# Fitting a minibinder to a helix and loop of Gsr1210

The target was the Gsr1210 protein from Gloeobacter: MSHEPIKLLVDDKTHERHLENLRQATESLRALNAELALIEAELDRRYEDSPIGQFHARRRRGNGAPPVQE

The starting design was a 93-residue minibinder: DEELSLRELLEEYKEAAEEFVRAYEERTINSPENFEAKINRLNAIRKQLLKRIKEESERGKREPEKAELLKKLIKAIEKLGEAFKEAIEHLAN

In silico complex, binder last:
Amino acid sequence: MSHEPIKLLVDDKTHERHLENLRQATESLRALNAELALIEAELDRRYEDSPIGQFHARRRRGNGAPPVQE
Amino acid sequence: DEELSLRELLEEYKEAAEEFVRAYEERTINSPENFEAKINRLNAIRKQLLKRIKEESERGKREPEKAELLKKLIKAIEKLGEAFKEAIEHLAN
């Protein structure tokens, strides 16, 4: 017959509690994603400082390499 | 080529979650089709996230700080899913 809007079956206090739970969980996800970015940056830095990483960096810049690349 | 990184999937999930939260807050979920579409998107991204986290955990066992973070990510994804489940139970006619 008709398409009625979905209605909330909760009082305002319960609705606000659900919103607070959703906001807290979403913020936790944001915080963990930021922490993941920091950890991945640290792992990249350790690779760049490692003998293997420095070996590859030297091959890009000089020893037998073609002209400087991007 | 079309594979998103773990961080890109997390950002996509956060955006989908925020869209749901905004619609829930404003009480503007106005049709069953829009409601189901938002839930299906959240579930699809969640499935990809959990699969990717499992793959990253298997590849990165030698990196204990990342392994611990990945465990926290699983728990956060589960907690957000439970918060959605509770909110959804109170949208019925």

The site ran along a target helix, from His15 to Arg46, and into the loop before it. Target Leu19, Leu22, Leu29, Leu32 and Leu36 formed a nonpolar stripe, bordered by charged residues such as Arg23, Arg30 and Glu40. The binder laid its first and third helices along this stripe.

All structures and binding effects described here were inferred by computation, not observed in experiments. Each candidate was made by mutating the running best and was then compared with it.

## The middle of the target helix

The first candidate carried p.Glu86Ser in the binder's third helix, and computed binding stayed level. Glu86 had only grazed target His18 and Asn21, and serine still brushed His18, so there was apparently little to lose. The starting design remained the running best.

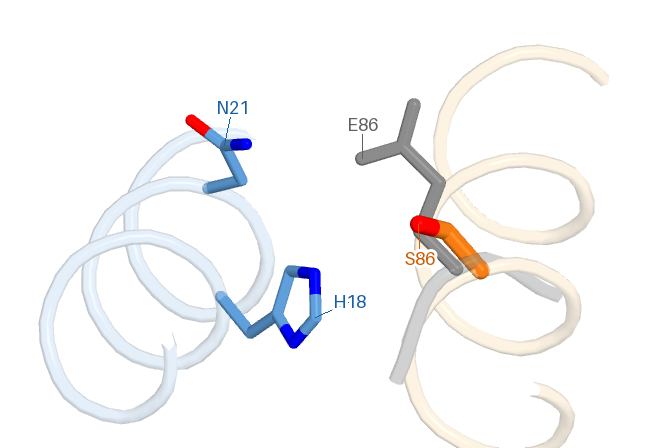
The mutation p.Glu86Ser near target His18 and Asn21, with the old side chain in gray, the new one in orange and target residues in blue. Dashes in these pictures mark polar contacts in a single prediction; the discussion ignores those that don't recur across predictions.

At the same position, p.Glu86Asp was predicted to be harmless. Aspartate kept the negative charge on a shorter side chain and, like serine, only skimmed target His18. Neither length nor charge seemed to matter much here, and Glu86 stayed.

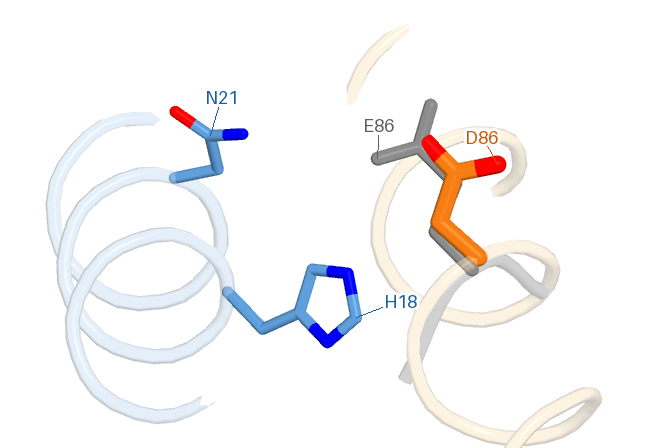
The mutation p.Glu86Asp beside target His18 and Asn21.

In the first helix, p.Lys14Tyr left computed binding about where it was. Lysine had rested against target Arg30. Tyrosine kept that contact, hydrogen-bonded to Arg30 and reached target Thr26, while binder Glu11 gained a hydrogen bond to target Asn33. The extra contacts brought no clear benefit, and the mutation was not kept.

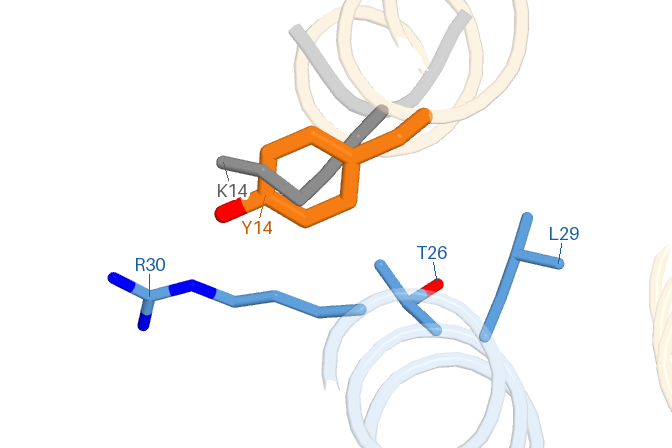
The mutation p.Lys14Tyr with target Thr26, Leu29 and Arg30.

With p.Ala87Arg in the third helix, computed binding went down. Alanine had made glancing contact with target His18 and Leu22. The mutant could not be placed reliably, so its contacts offered no explanation, although a long, charged side chain may have been hard to accommodate there. Ala87 stayed.

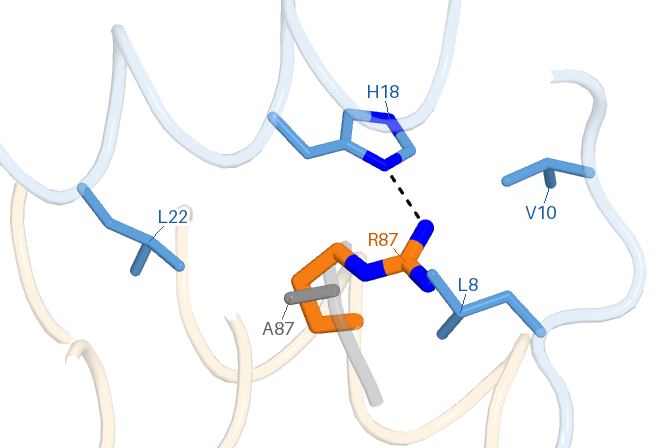
The mutation p.Ala87Arg with target Leu8, Val10, His18 and Leu22.

The next candidate combined p.Arg7Glu, p.Lys14Tyr and p.Leu73Asn, and was predicted to be harmful. Binder Arg7 had lain against target Leu36 and Ala37, whereas glutamate hardly reached target Asn33. In the third helix, Asn73 still met target Leu32, but with a polar amide in place of a nonpolar side chain. Binder Tyr14 repeated its earlier contacts, and binder Leu80 gained target Thr26. Since p.Lys14Tyr alone had been harmless, suspicion fell on the other two mutations, without separating them. None was kept.

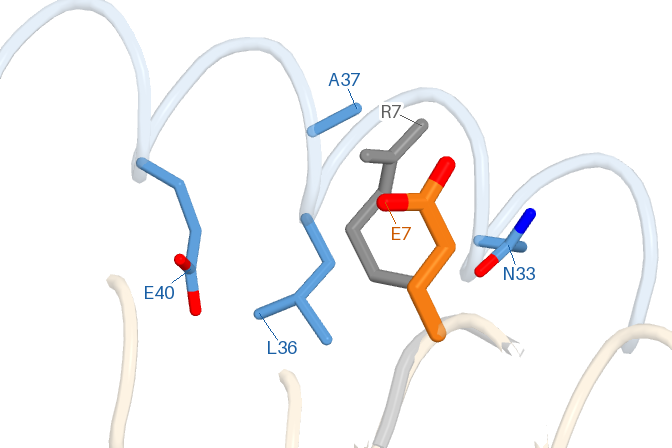
The mutation p.Arg7Glu with target Asn33, Leu36, Ala37 and Glu40.

The first-helix mutation p.Glu25Ile sent computed binding down. Glutamate had both leaned on target Leu19 and formed a salt bridge with target Arg23. Isoleucine cannot supply that charge pairing, a plausible cause of the loss, but the modelled complex was too uncertain to confirm it. Glu25 was retained.

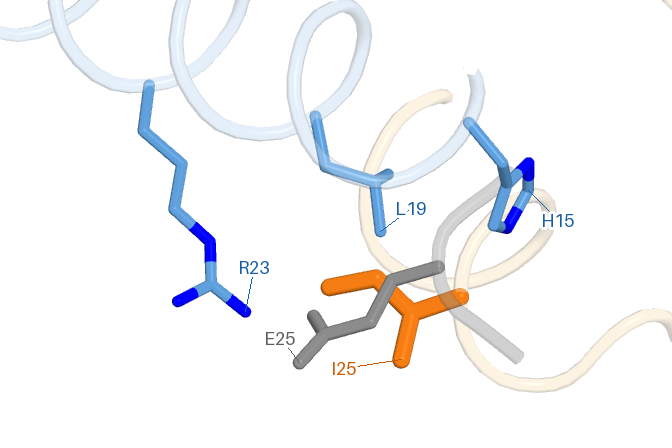
The mutation p.Glu25Ile with target His15, Leu19 and Arg23.

## Around target Leu29

Also in the first helix, p.Leu10Ile was predicted to be helpful. Both side chains contacted target Leu29 and Asn33, so the local partners did not explain the gain. Isoleucine branches closer to the backbone and may have fitted that surface better, and a distant salt bridge also appeared between binder Glu86 and target Arg17. This candidate became the running best.

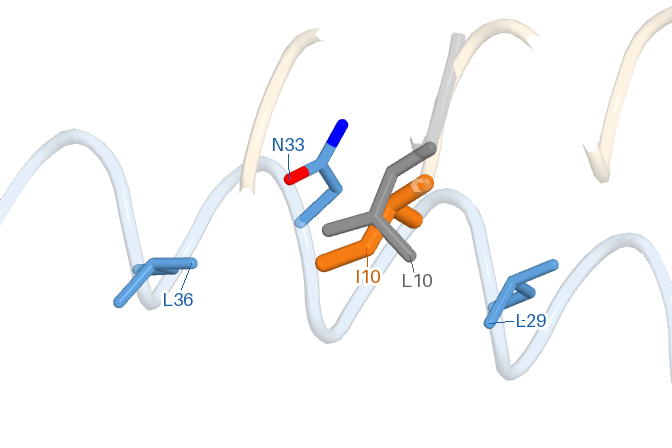
The mutation p.Leu10Ile with target Leu29, Asn33 and Leu36.

One helical turn along came p.Lys14Ile, and computed binding went up. Isoleucine kept lysine's contact with target Arg30 and added target Leu29. Tyrosine had not engaged that leucine, which suggested that reaching the nonpolar stripe was what counted. Elsewhere, binder Glu18 formed a salt bridge with target Arg30 and binder Leu69 met target Leu32. Against that, binder Glu56 approached the like-charged target Glu40, and binder His90 lost a backbone hydrogen bond to target Leu9. The running best now carried Ile10 and Ile14.

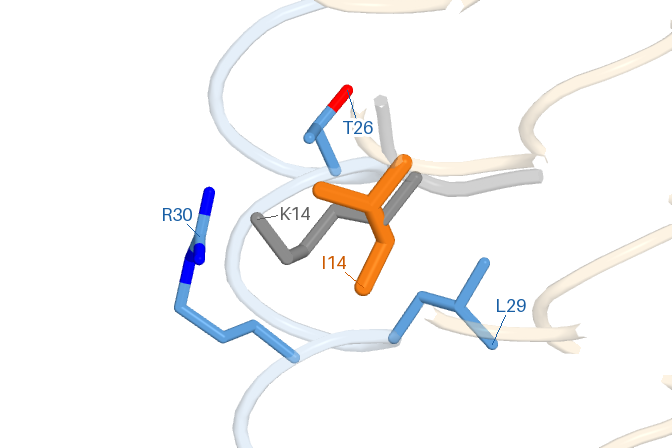
The mutation p.Lys14Ile with target Thr26, Leu29 and Arg30.

## The two ends of the site

In the loop before the binder's third helix, p.Glu63Lys made no real difference to computed binding. Either side chain lay against target Leu43, so the contact probably relied on the hydrocarbon stem more than the charged tip. Binder His90 also picked up target Thr14. The mutation was set aside.

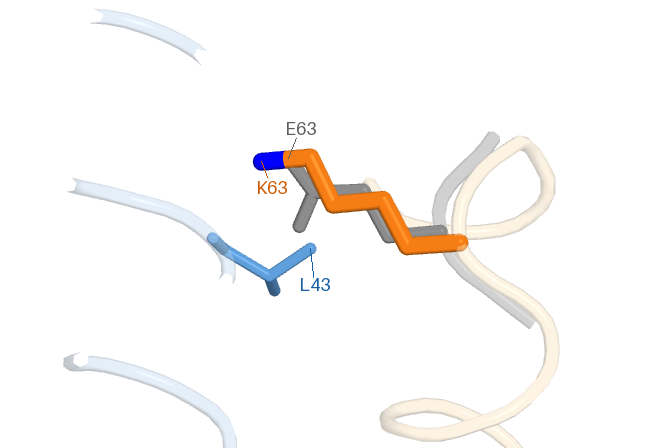
The mutation p.Glu63Lys next to target Leu43.

At the opposite end, the loop mutation p.Arg27Trp was predicted to be harmless. Arginine had contacted target Leu8 and His15 and paired with target Asp12. Tryptophan gave up His15 and the salt bridge to lie along target Ile6, Lys7 and Leu8. Binder Tyr24 also reached Leu8, and binder His90 regained its backbone bond to target Leu9. It looked like an even trade, and Arg27 stayed in the running best.

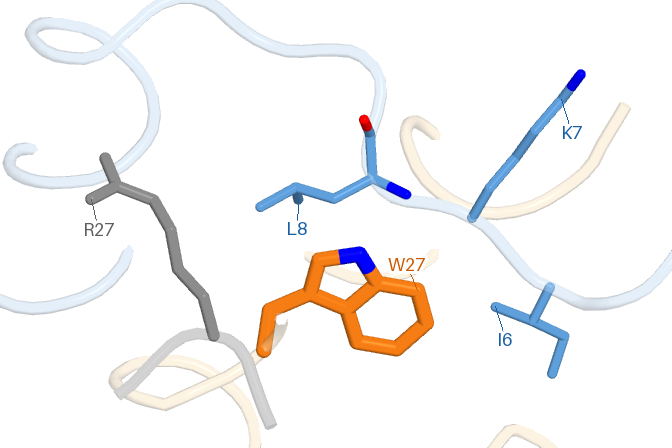
The mutation p.Arg27Trp with target Ile6, Lys7 and Leu8, the old binder superimposed on the new pose.

## Along the leucine stripe

Three third-helix mutations, p.Lys66Gly, p.Leu73Val and p.Leu80Ser, came together, and computed binding went down sharply. Gly66 lost lysine's salt bridge to target Glu40 and found no lasting partner. Val73 still touched target Leu32, but Ser80 only skimmed target Ala25 and Leu29, where leucine had sat against Ala25.

Other contacts shifted too: binder Ile10 lost target Leu29, and binder Leu69 lost target Leu32. Binder Glu18, Tyr24 and Ala76 gained target Thr26, Leu8 and Leu29, respectively, and binder Glu56 no longer crowded target Glu40. Three smaller side chains may have hollowed out the interface, and glycine can weaken a helix, but no single mutation could be blamed. All were discarded.

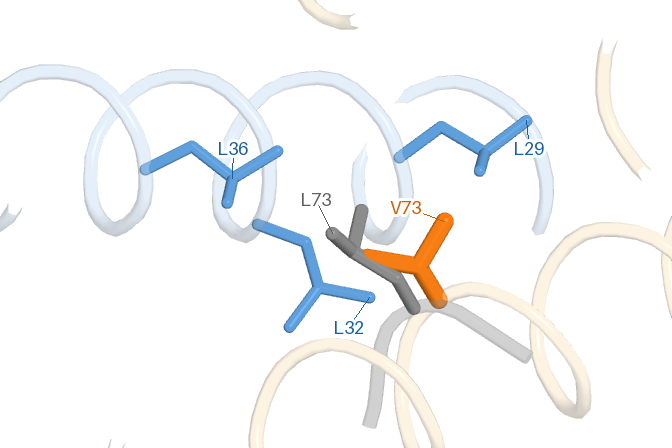
The mutation p.Leu73Val with target Leu29, Leu32 and Leu36.

After p.Phe20Leu in the first helix, computed binding held steady. Phenylalanine had rested on target Leu22, while leucine made no consistent contact, and binder His90 let go of target His18. Gains along the target loop may have compensated: binder Tyr24 met Leu8, and binder Arg27 and Ile29 formed backbone hydrogen bonds with target Leu8 and Ile6, respectively. Phe20 was retained.

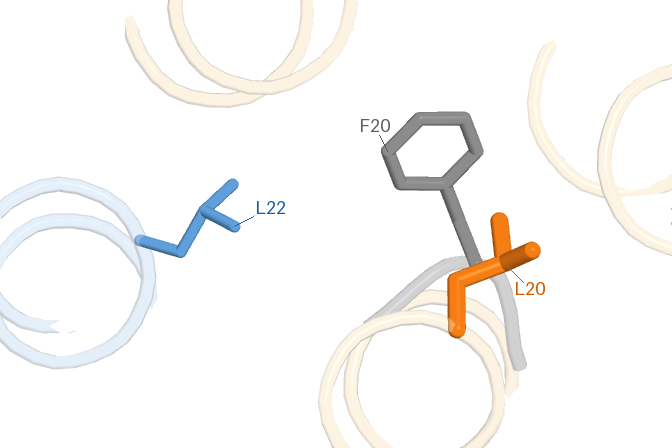
The mutation p.Phe20Leu beside target Leu22.

Back in the third helix, p.Ala87Ser was predicted to be harmless. Alanine by now sat against target His18, and serine hydrogen-bonded to it. So did the backbone of binder Ala83, which left target Asn21, while binder Tyr24 lost its own bond to His18. Tyr24 replaced binder Phe20 against target Leu22, and binder His90 bonded to the backbone of target Leu9. Given the arginine result, small size seemed to suit position 87. The running best was unchanged.

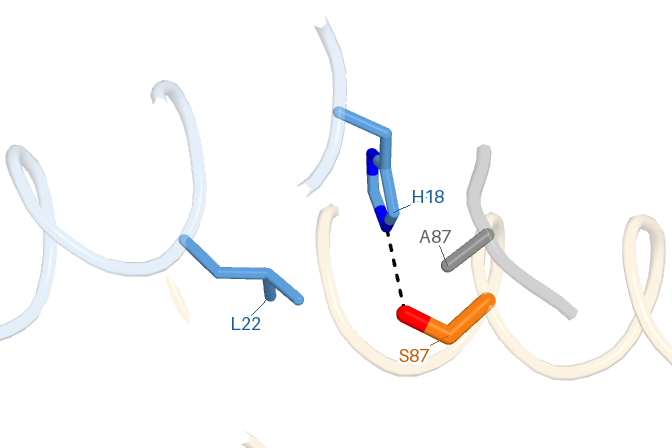
The mutation p.Ala87Ser with target His18 and Leu22.

## The target loop and the patch around Leu36

Together, p.Arg27Tyr, p.Leu69Val and p.His90Ala sent computed binding up. Tyr27 gave up the salt bridge to target Asp12 but kept target Leu8 and His15 and added Ile6, spanning loop and helix as tryptophan had not. In the third helix, Val69 held target Glu35, Leu36 and Ile39 while releasing Leu32. Ala90 kept target Val10, left His18 and made a backbone hydrogen bond with target Leu9.

Binder Val21, Tyr24 and Phe35 also gained target Arg23, Leu8 and Ile6, respectively, while binder Ala87 lost target His18. Better coverage of the loop's nonpolar residues was a plausible explanation, although no mutation could be credited alone. All three entered the running best.

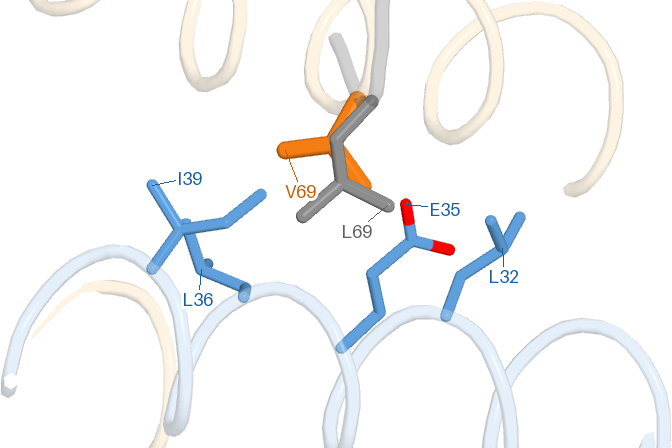
The mutation p.Leu69Val with target Leu32, Glu35, Leu36 and Ile39.

Just before the first helix, p.Ser5Thr left computed binding essentially unchanged. Neither small hydroxyl side chain maintained contact with the target, so the added methyl group presumably had nothing to engage. Ser5 stayed.

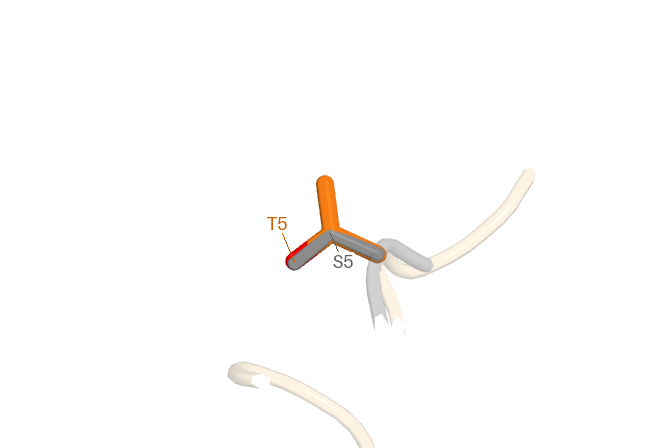
The mutation p.Ser5Thr, with no target residue near enough to draw.

A candidate with one mutation in each helix, p.Arg7Ser, p.Pro32Phe and p.Ile77Val, was predicted to be harmful. Binder Arg7 had stretched across target Asn33, Leu36 and Ala37 to a salt bridge with Glu40. Serine kept the backbone hydrogen bond to Asn33 and added another through its side chain, but lost the rest. Phe32 did not hold proline's contact with target Ile6, and Val77, like isoleucine, only grazed target Leu29.

Binder Tyr24 and Tyr27 also lost target Leu8 and Ile6, respectively, although binder Ala87 regained target His18 and binder Glu18 left the like-charged target Glu27. The cost could have come from either end of the site, and the set was dropped.

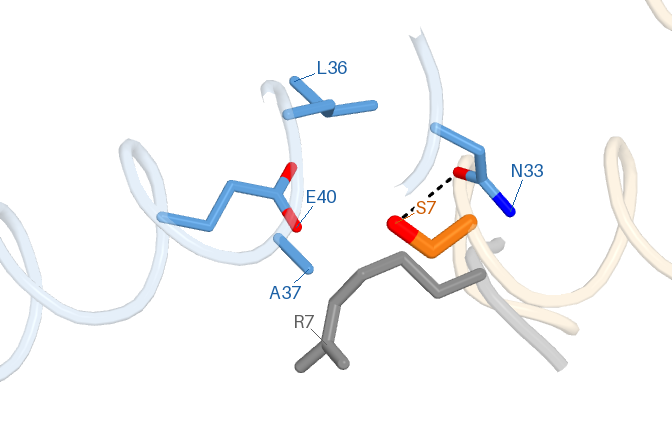
The mutation p.Arg7Ser with target Asn33, Leu36, Ala37 and Glu40.

With p.Ile74Lys in the third helix, computed binding hardly moved. Neither residue had a lasting target partner, which probably explained why the new charge was tolerated. Binder Ile77 settled against target Leu29, while binder Ala83 lost target Asn21. The mutation was not kept.

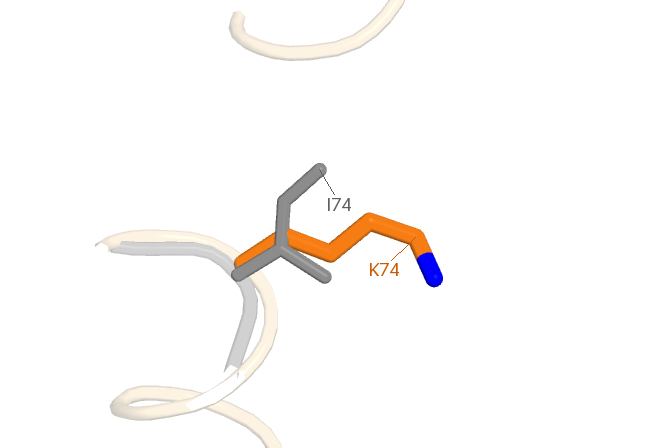
The mutation p.Ile74Lys, with no target residue close enough to show.

## What the target wants from a binder

The best design overall carried p.Leu10Ile, p.Lys14Ile, p.Arg27Tyr, p.Leu69Val and p.His90Ala, and its computed binding was far better than that of the starting design.

Its sequence was: DEELSLRELIEEYIEAAEEFVRAYEEYTINSPENFEAKINRLNAIRKQLLKRIKEESERGKREPEKAEVLKKLIKAIEKLGEAFKEAIEALAN

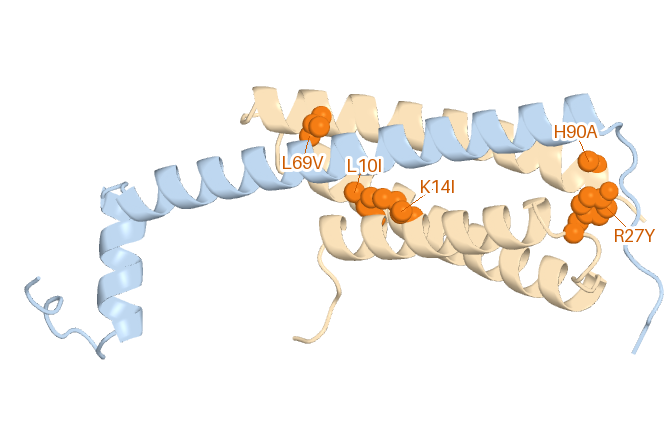
The whole final complex, with the target in pale blue, the binder in pale orange and side chains that differ from the start as orange spheres.

The predictions favored nonpolar cover along the target's leucine stripe. The clearest evidence was for isoleucine at binder positions 10 and 14, both against target Leu29 and each helpful as a single mutation. Binder Leu6, Tyr13, Val21, Val69, Leu73, Leu80 and Phe84 extended that surface, though their individual contributions were not isolated. Toward the target loop, the favored design used the aromatic rings of binder Tyr24, Tyr27 and Phe35, with compact Pro32 and Ala90 alongside. Support for Tyr27, Val69 and Ala90 applied only to the group.

At the stripe's edges, the predictions favored complementary charges: binder Glu25 opposite target Arg23 and, judging from combined mutations, binder Arg7 and Lys66 opposite target Glu40. Binder position 87 accepted small alanine or serine, while the substitutions tried at 5, 20, 63, 74 and 86 made little difference. The changes to avoid, by these predictions, were arginine at 87, isoleucine at 25, and combinations that removed Arg7 or put smaller or more polar residues on the third helix's contact face at 66, 73 and 80.